# A nanobody against a nuclear transport factor 2 family protein

The target, a nuclear transport factor 2 family protein from Verrucomicrobiota: MDTNNTISLPAVVASFLGAANRFDAVAAAACFTSDATFRDNGREFIGTAAIERLMTESNEVRPHITVTSAKVDGTTAGIVGTVVGNFPESPVELDFEFQLQDGKISQLTVS

The starting nanobody, numbered sequentially along its chain: QVQLQESGGGLVQAGGSLRLSCAASGSISSLYNSGWYRQAPGKEREFVATIFDDGDTHYADSVKGRFTISRDNAKNTVYLQMNSLKPEDTAVYYCAVEGYDEDGNDDLTYYWGQGTQVTVSS

Structure prediction before any mutation:
């Protein structure tokens, strides 16, 4: 038996994904800076209150993100994730682009 | 350190069955969400099935009704029962698991197995 592949993520990104996969919108939003921008499919959500609302709505379809690859470069982290849940497009492969500031997420773009 | 061991692959005739196992061992306190992916020659790795922490399951359309994912939490093992196999199911099958390490933090870690070959002859 051989060594398994492990995908390394910045701590706050791992925390966000863990919170998202637990459907904990409060914990997920807490990973962002107070003025952070979350862009999803052409929509934009600014600030942790708006992001928490977005995450709360998203949790209705119980989405789960499996990270299949990651590239971390300084304060930028790009991941590819397979998202499954109770929605017609499932399973879907999405790109998550994170900008990090002081150990928090200042910008997230999902496309 | 966590290790995944897939087993149960092999050569089978079309219409046959195989049961894959993925046992997680090492410094992992529990499995969380688990799944199976596959990669055929010249193709990208694709989603097959996942089982959530609460027992909810999801399948790719190409395997619905033929494959069943299950989990034994006491053994930290996830299974894929594959029935009515077709030649297009030929691929290397990879186990993917999420787990918390023994350090007890809230950060999930994603682990992938090395894969097990499934070959379905016509």
């Amino acid at each position: 038996m051989d060594t398994n592949n492990t995908i390394s993520l910045p701590a706050v990104v791992a925390s966000f994904l863990g919170a998202a996969n637990r459907f904990d919108a409060v914990a997920a939003a807490a990973c962002f800076t107070s003025d952070a921008t979350f862009r999803d499919n052409g929509r934009e959500f600014i600030g942790t209150a708006a992001i928490e609302r977005l995450m709360t709505e998203s949790n209705e379809v119980r989405p789960h993100i499996t990270v299949t690859s990651a590239k971390v470069d300084g304060t930028t982290a790009g991941i590819v994730g397979t998202v499954v849940g109770n929605f017609p497009e499932s399973p879907v492969e999405l790109d998550f682009e994170f900008q990090l500031q002081d150990g928090k997420i200042s910008q997230l773009t999902v496309s | 350190q966590v290790q995944l061991q897939e087993s149960g692959g092999g050569l089978v005739q079309a219409g046959g069955s195989l049961r894959l196992s993925c046992a997680a061992s090492g410094s992992i306190s529990s499995l969380y969400n688990s799944g199976w992916y596959r990669q055929a020659p010249g193709k990208e790795r694709e989603f097959v099935a996942t089982i959530f922490d609460d027992g909810d399951t999801h399948y790719a359309d190409s395997v619905k009704g033929r494959f069943t994912i299950s989990r034994d939490n006491a053994k930290n093992t996830v299974y894929l029962q594959m029935n009515s196999l077709k030649p297009e199911d030929t691929a290397v099958y990879y186990c993917a698991v999420e787990g918390y390490d023994e350090d007890g933090n809230d950060d999930l870690t994603y682990y992938w197995g090395q894969g097990t070959q499934v070959t379905v002859s016509s």

All structures and outcomes here came from computation, not from experimental measurement.

## Trial 1: T50K

The binder's T50, in CDR2, packed against V84 on a target strand. With lysine there, predicted binding fell relative to the parent, the best design so far. The variant could not be placed on the target with confidence, so its contacts were unknown. A long, charged side chain may have been hard to accommodate beside a nonpolar valine. Threonine stayed.

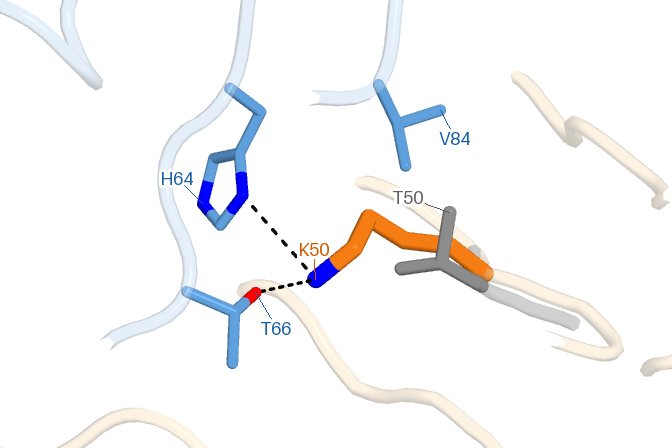
T50K near target H64, T66 and V84, with the old side chain in gray, the new one in orange and target residues in blue. Here and below, any dashes link polar atoms that lie close in one sampled model; the discussion ignores those that don't recur across predictions.

## Trial 2: T109R

T109, in the binder's CDR3, only grazed target T6. Arginine was predicted to leave binding unchanged. It brushed target S8 instead, while the binder's Y111 settled against target T6. Neither side chain at position 109 engaged the target firmly, which probably explained the tolerance. The mutation was not kept.

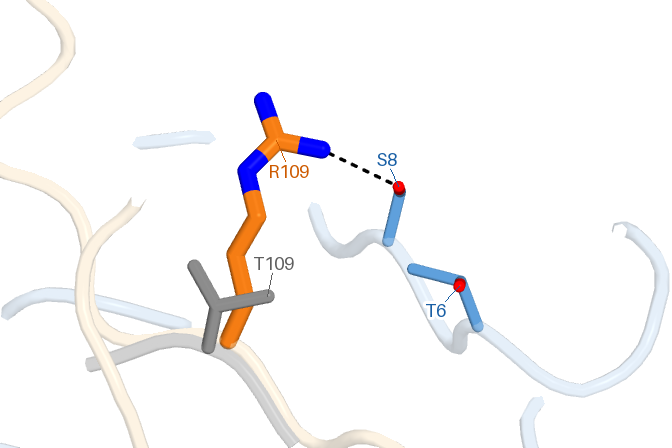
T109R with target T6 and S8.

## Trial 3: Y110L

The binder's Y110, in CDR3, packed on target T66 and V67 and hydrogen-bonded to target N21 and the backbone of I65. The leucine variant was expected to bind about as avidly as the parent. It lost both hydrogen bonds but preserved the packing, and the binder's Y111 again met target T6. Nonpolar bulk seemed to matter more here than the hydroxyl. With nothing gained, tyrosine remained.

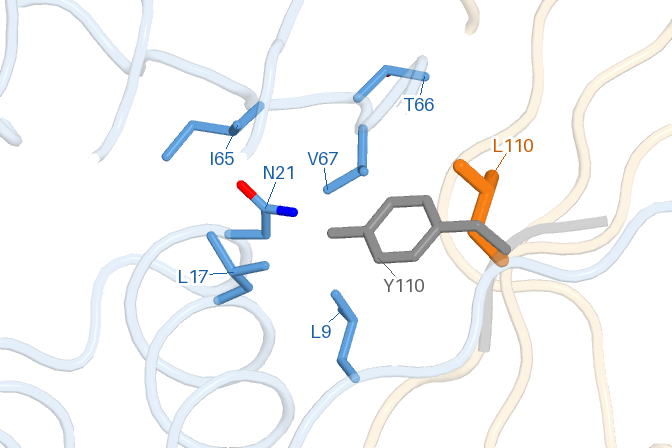
Y110L among target L9, L17, N21, I65, T66 and V67.

## Trial 4: Y32N

In the binder's CDR1, Y32 made glancing contact with target N21 and R22. After the change to asparagine, modelled binding moved neither up nor down appreciably. The smaller residue had no lasting contact with the target, suggesting that the ring had contributed little. The parent stood.

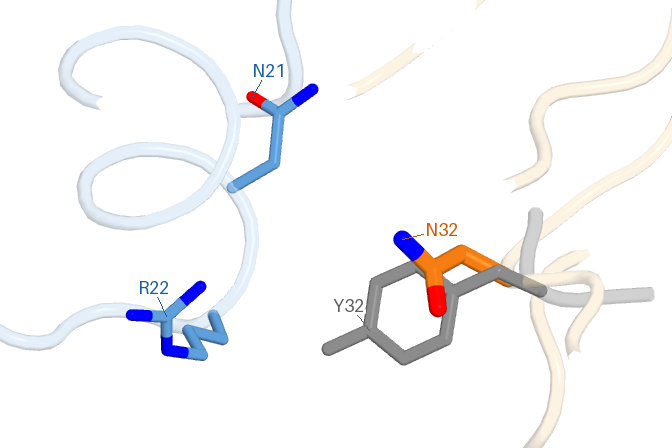
Y32N with target N21 and R22.

## Trial 5: L108V

The binder's L108, in CDR3, rested on G18 in a target helix. Valine was predicted to strengthen binding. It packed on target A14, L17 and G18 and formed a backbone-to-backbone hydrogen bond with A14. Nearby, the binder's D106 gained packing and a salt bridge with target R22, and its D107 packed on target S15.

Alanine and glycine leave a helix face open to close approach, and the shorter, β-branched valine probably let the loop lie nearer to it. L108V was carried forward.

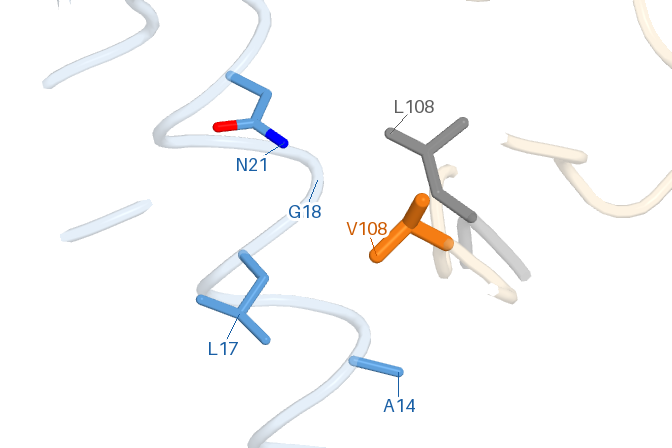
L108V beside target A14, L17, G18 and N21.

## Trial 6: F52L

F52, in the binder's CDR2, lay against target H64. The leucine variant was expected to bind far more avidly than the parent. Leucine packed on the same histidine, and the binder's T109 now packed on target T6. An unfavorable approach between two negative charges, binder E44 and target E93, disappeared, but so did hydrogen bonds from binder E98 to target N21 and from binder W112 to the target's V67 backbone.

The smaller side chain may have let the nanobody seat itself better, although the contacts did not account for so large a gain. F52L joined the parent.

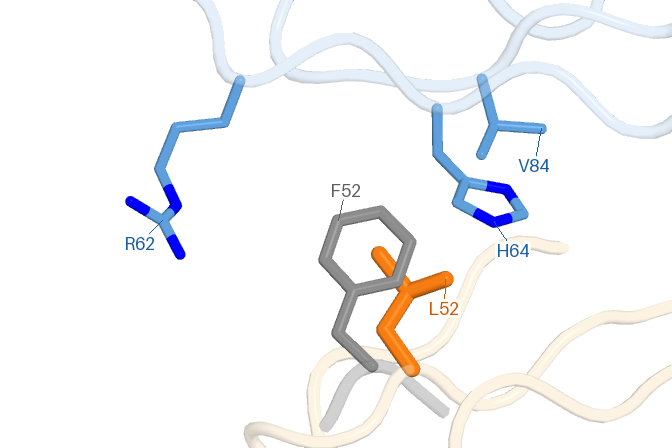
F52L near target R62, H64 and V84.

## Trial 7: V108I

The binder's V108 packed on target A14, L17 and G18, with its backbone bonded to that of A14. With isoleucine, predicted binding held level. All these contacts persisted, while target N21 exchanged the binder's Y110 for E98 as a hydrogen-bond partner. Both β-branched residues suited the site where leucine had done less well, suggesting that shape counted for more than size. Valine was retained.

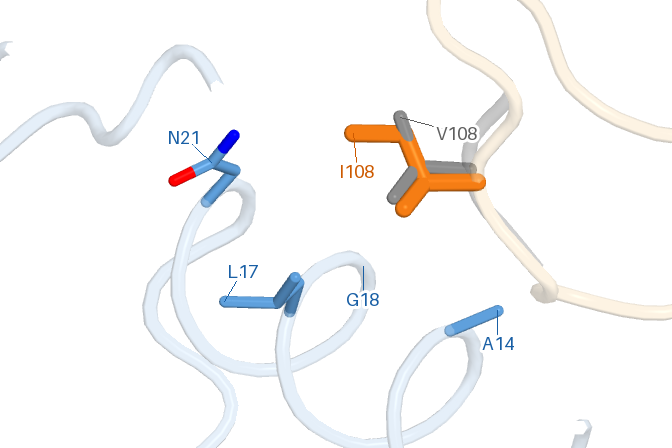
V108I beside target A14, L17, G18 and N21.

## Trial 8: Y32D and H58Y

The binder's Y32 had no stable target contact by this stage, while its H58, in CDR2, packed on target V84 and G85. Together, the two mutations were predicted to improve binding. D32 remained clear of the target, and Y58 covered the same pair as histidine had. The binder's E98 gained a hydrogen bond to target T66, and its N33 lost one to target H64.

A broader ring might have covered the valine and glycine better, but neither mutation was tested alone, so the credit could not be assigned. Both were carried forward.

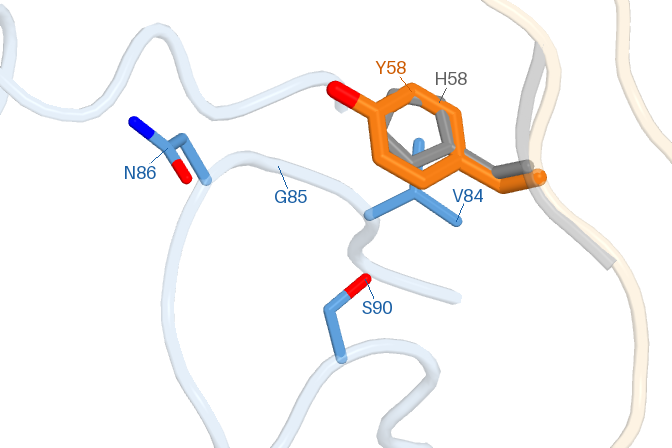
H58Y with target V84, G85, N86 and S90.

## Trial 9: N105H

N105, in the binder's CDR3, skimmed target S15 and R22. The histidine variant was expected to bind about as well as the parent. Histidine found no steady partner, as might be expected at the edge of an interface. Asparagine stayed.

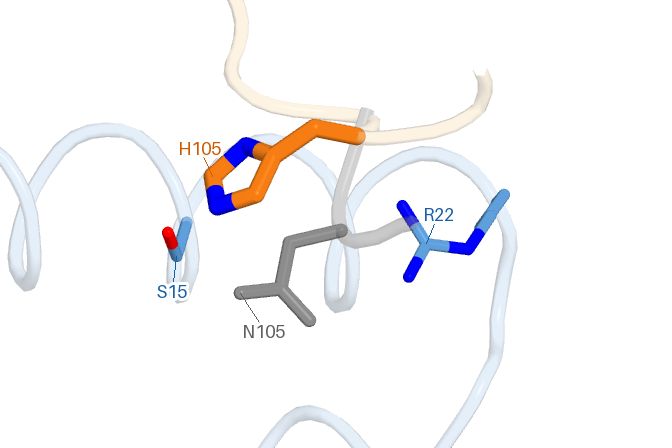
N105H with target S15 and R22.

## Trial 10: E98Q

The binder's E98, at the base of CDR3, packed on target H64 and hydrogen-bonded to both H64 and T66. With glutamine, modelled binding dropped sharply. Q98 gave up those contacts and bonded to target N21 instead, while the binder's Y110 gained packing on target I65.

Glutamine is almost the same size as glutamate but is neutral and replaces an acceptor oxygen with a donor group. The result therefore pointed to the carboxylate as the feature that suited this site. The mutation was discarded.

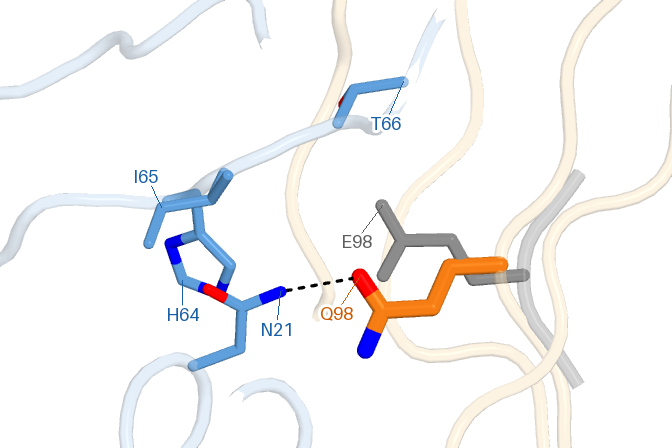
E98Q among target N21, H64, I65 and T66.

## Trial 11: Y111M

The binder's Y111, at the end of CDR3, packed on T6 in the target's N-terminal loop. Methionine was predicted to weaken binding. It made only fleeting contact with target N5 and T6, so a flexible chain appeared to be a poor substitute for the flat tyrosine ring. The parent was unchanged.

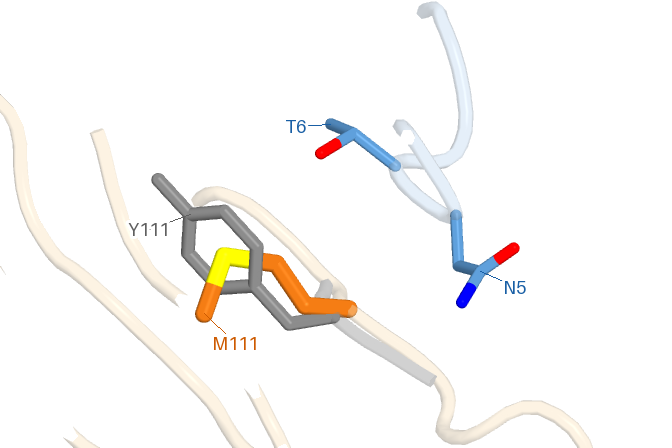
Y111M with target N5 and T6.

## Trial 12: Y58M and Y110R

The binder's Y58 covered target V84 and G85. Its Y110 packed on target L9, T66 and V67, hydrogen-bonded to N21 and the I65 backbone, and paired its own backbone with that of target I7. The double mutant was expected to bind far less avidly than the parent.

No reliable bound arrangement emerged. Placing arginine's charge in a largely nonpolar site could have been costly, as could losing the ring at position 58, but the two effects could not be separated. Neither mutation was kept.

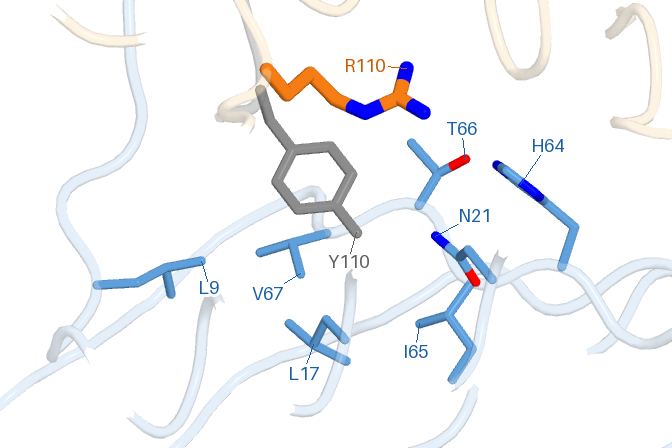
Y110R, with the variant laid onto the parent's pose, among target L9, L17, N21, H64, I65, T66 and V67.

## Trial 13: N105S and Y111S

The binder's N105 lay in slight contact with target S15 and R22, and its Y111 rested on target T6. With serine at both positions, predicted binding fell steeply. S105 had no persistent contact, S111 hydrogen-bonded to target T6 in place of packing on it, and the binder's Y58 gained a hydrogen bond to target N86.

The new bonds evidently did not compensate. Earlier single mutations made loss of the Y111 ring the likelier cause, though this pair did not isolate it. Both changes were dropped.

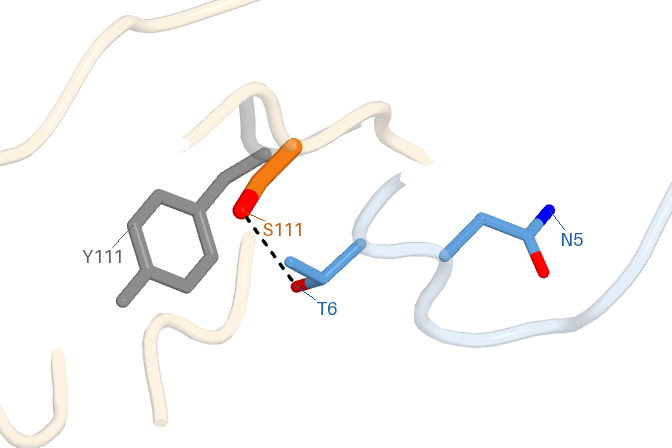
Y111S with target N5 and T6.

## Trial 14: Y111W

The binder's Y111, lying against target T6, was next enlarged to tryptophan. This was predicted to weaken binding. W111 packed on both N5 and T6 of the target. Elsewhere, binder N33 regained its hydrogen bond to target H64, binder L52 packed on target V84, and binder E98 switched a hydrogen bond from target T66 to N21.

Added contacts thus did not ensure a better outcome. The larger ring may have shifted the interface at the expense of the T66 bond, and aromatic character alone was apparently insufficient. Tyrosine stayed.

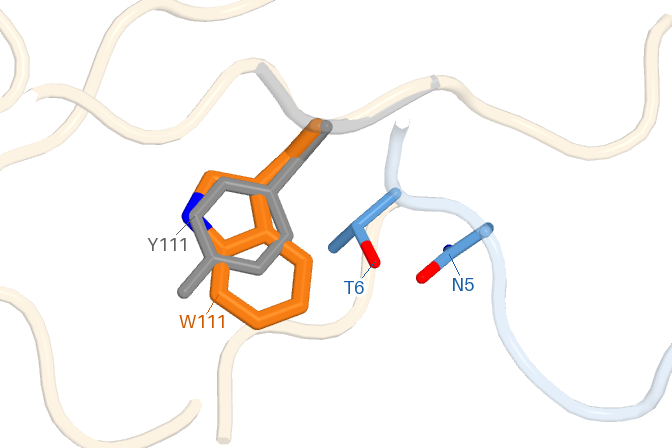
Y111W with target N5 and T6.

## Trial 15: E98M

Methionine replaced the binder's E98, the hydrogen-bond partner of target H64 and T66. The variant was expected to bind much less avidly than the parent. M98 packed on target N21 and left both former partners. Like glutamine, it offered similar length without a charge, reinforcing the inference that the site favored an acid. Glutamate was retained.

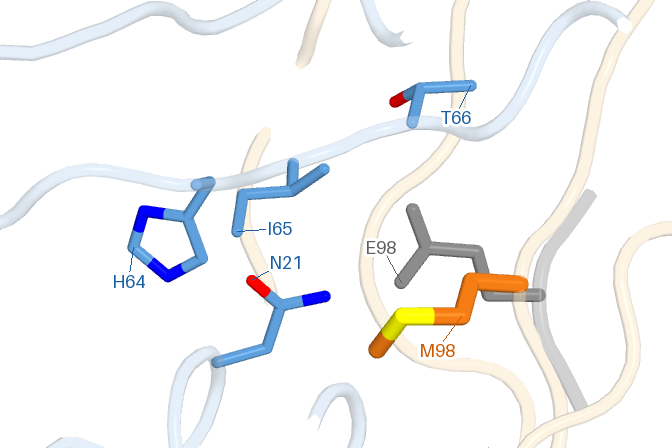
E98M among target N21, H64, I65 and T66.

## Trial 16: D106G

The binder's D106, in CDR3, by now only brushed target G18 and R22, its earlier salt bridge no longer evident. With glycine, modelled binding rose. G106 lightly touched target A14, G18 and R22, and the binder's Y100 gained packing on target N21.

Glycine permits backbone angles that other residues resist, so it may have helped the loop settle against the helix. Removing a charge that lacked a firm partner could also have helped. D106G was carried forward.

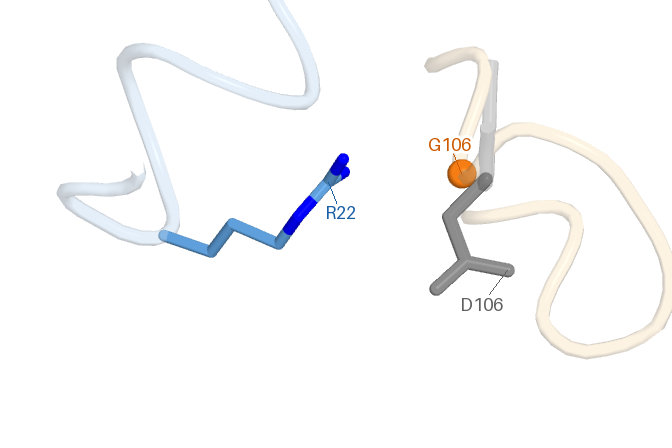
D106G with target R22.

## Trial 17: Y110V

The binder's Y110 packed on target L9, T66 and V67, and hydrogen-bonded to the target backbone at I7 and I65. Valine was predicted to reduce binding. It merely grazed target N5, T6, I7 and V67, with neither the firm packing nor the hydrogen bonds. Since leucine had been tolerated in an earlier parent, valine was probably too short to fill the site. Tyrosine remained.

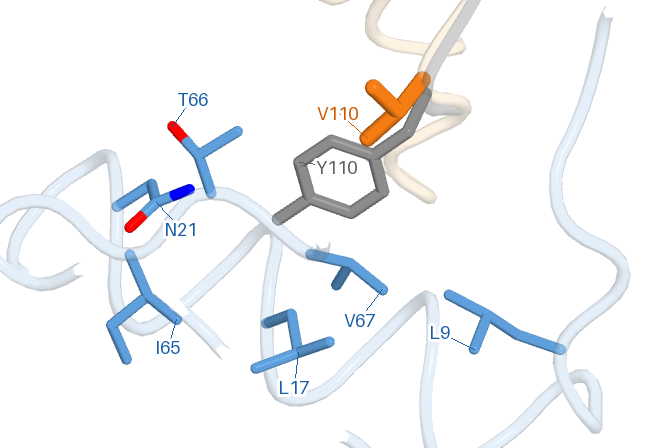
Y110V among target L9, L17, N21, I65, T66 and V67.

## Trial 18: E98D

The binder's E98, bonded to target H64 and T66, was shortened to aspartate. This variant was expected to bind about as avidly as the parent. D98 held the hydrogen bond to target H64 but not to T66. The binder's Y110 gained packing on target I65 and lost its backbone bond to target I7.

Both acids engaged the histidine and both neutral replacements had left it, suggesting that the carboxylate mattered more than side-chain length. The parent was kept.

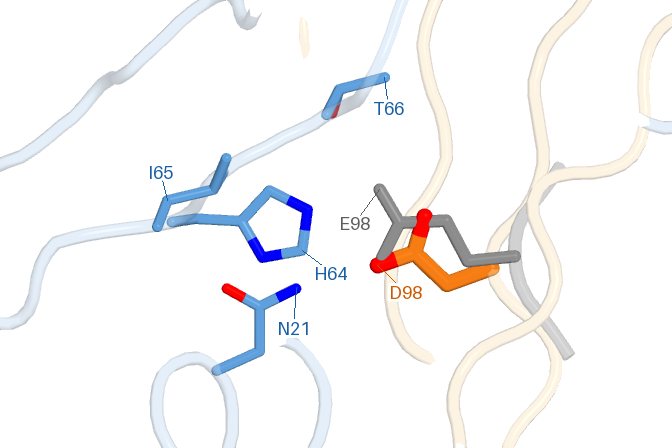
E98D among target N21, H64, I65 and T66.

## The best design

The best design emerged from trial 16 and carried Y32D, F52L, H58Y, D106G and L108V. Its interface was modelled with confidence, and it was predicted to bind far more strongly than the starting nanobody.

Its sequence: QVQLQESGGGLVQAGGSLRLSCAASGSISSLDNSGWYRQAPGKEREFVATILDDGDTYYADSVKGRFTISRDNAKNTVYLQMNSLKPEDTAVYYCAVEGYDEDGNGDVTYYWGQGTQVTVSS

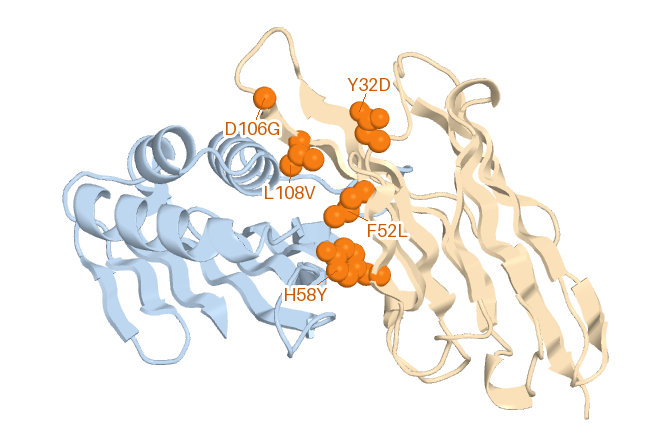
The final complex, with the target in pale blue, the binder in pale orange and side chains that differ from the start as orange spheres.

## What the target wanted from a binder

Against the target's strands, the predictions favored an acid at binder position 98, facing target H64, and leucine over phenylalanine at 52, packed on the same histidine. Threonine was preferred to lysine at 50, beside target V84. Tyrosine at 58 covered target V84 and G85, although its benefit was seen only together with Y32D.

Along the target helix bearing A14 and G18, they favored a β-branched valine or isoleucine at binder position 108 and glycine over aspartate at 106. Position 110 called for a large hydrophobic side chain, tyrosine or leucine, reaching target T66 and V67. Position 111 did best with tyrosine against target T6.

Binder positions 32, 105 and 109 tolerated the single substitutions tried. Other contacts persisted but were never tested: binder Y37 and F47 on the target's strands, binder D54 in a salt bridge with target R62, and binder W112 along the target's N-terminal loop.

The predictions argued against a neutral residue at binder position 98, lysine at 50, a side chain as short as valine at 110, and each replacement tried for Y111. Arginine at 110 was also suspect, though it was tested only in combination.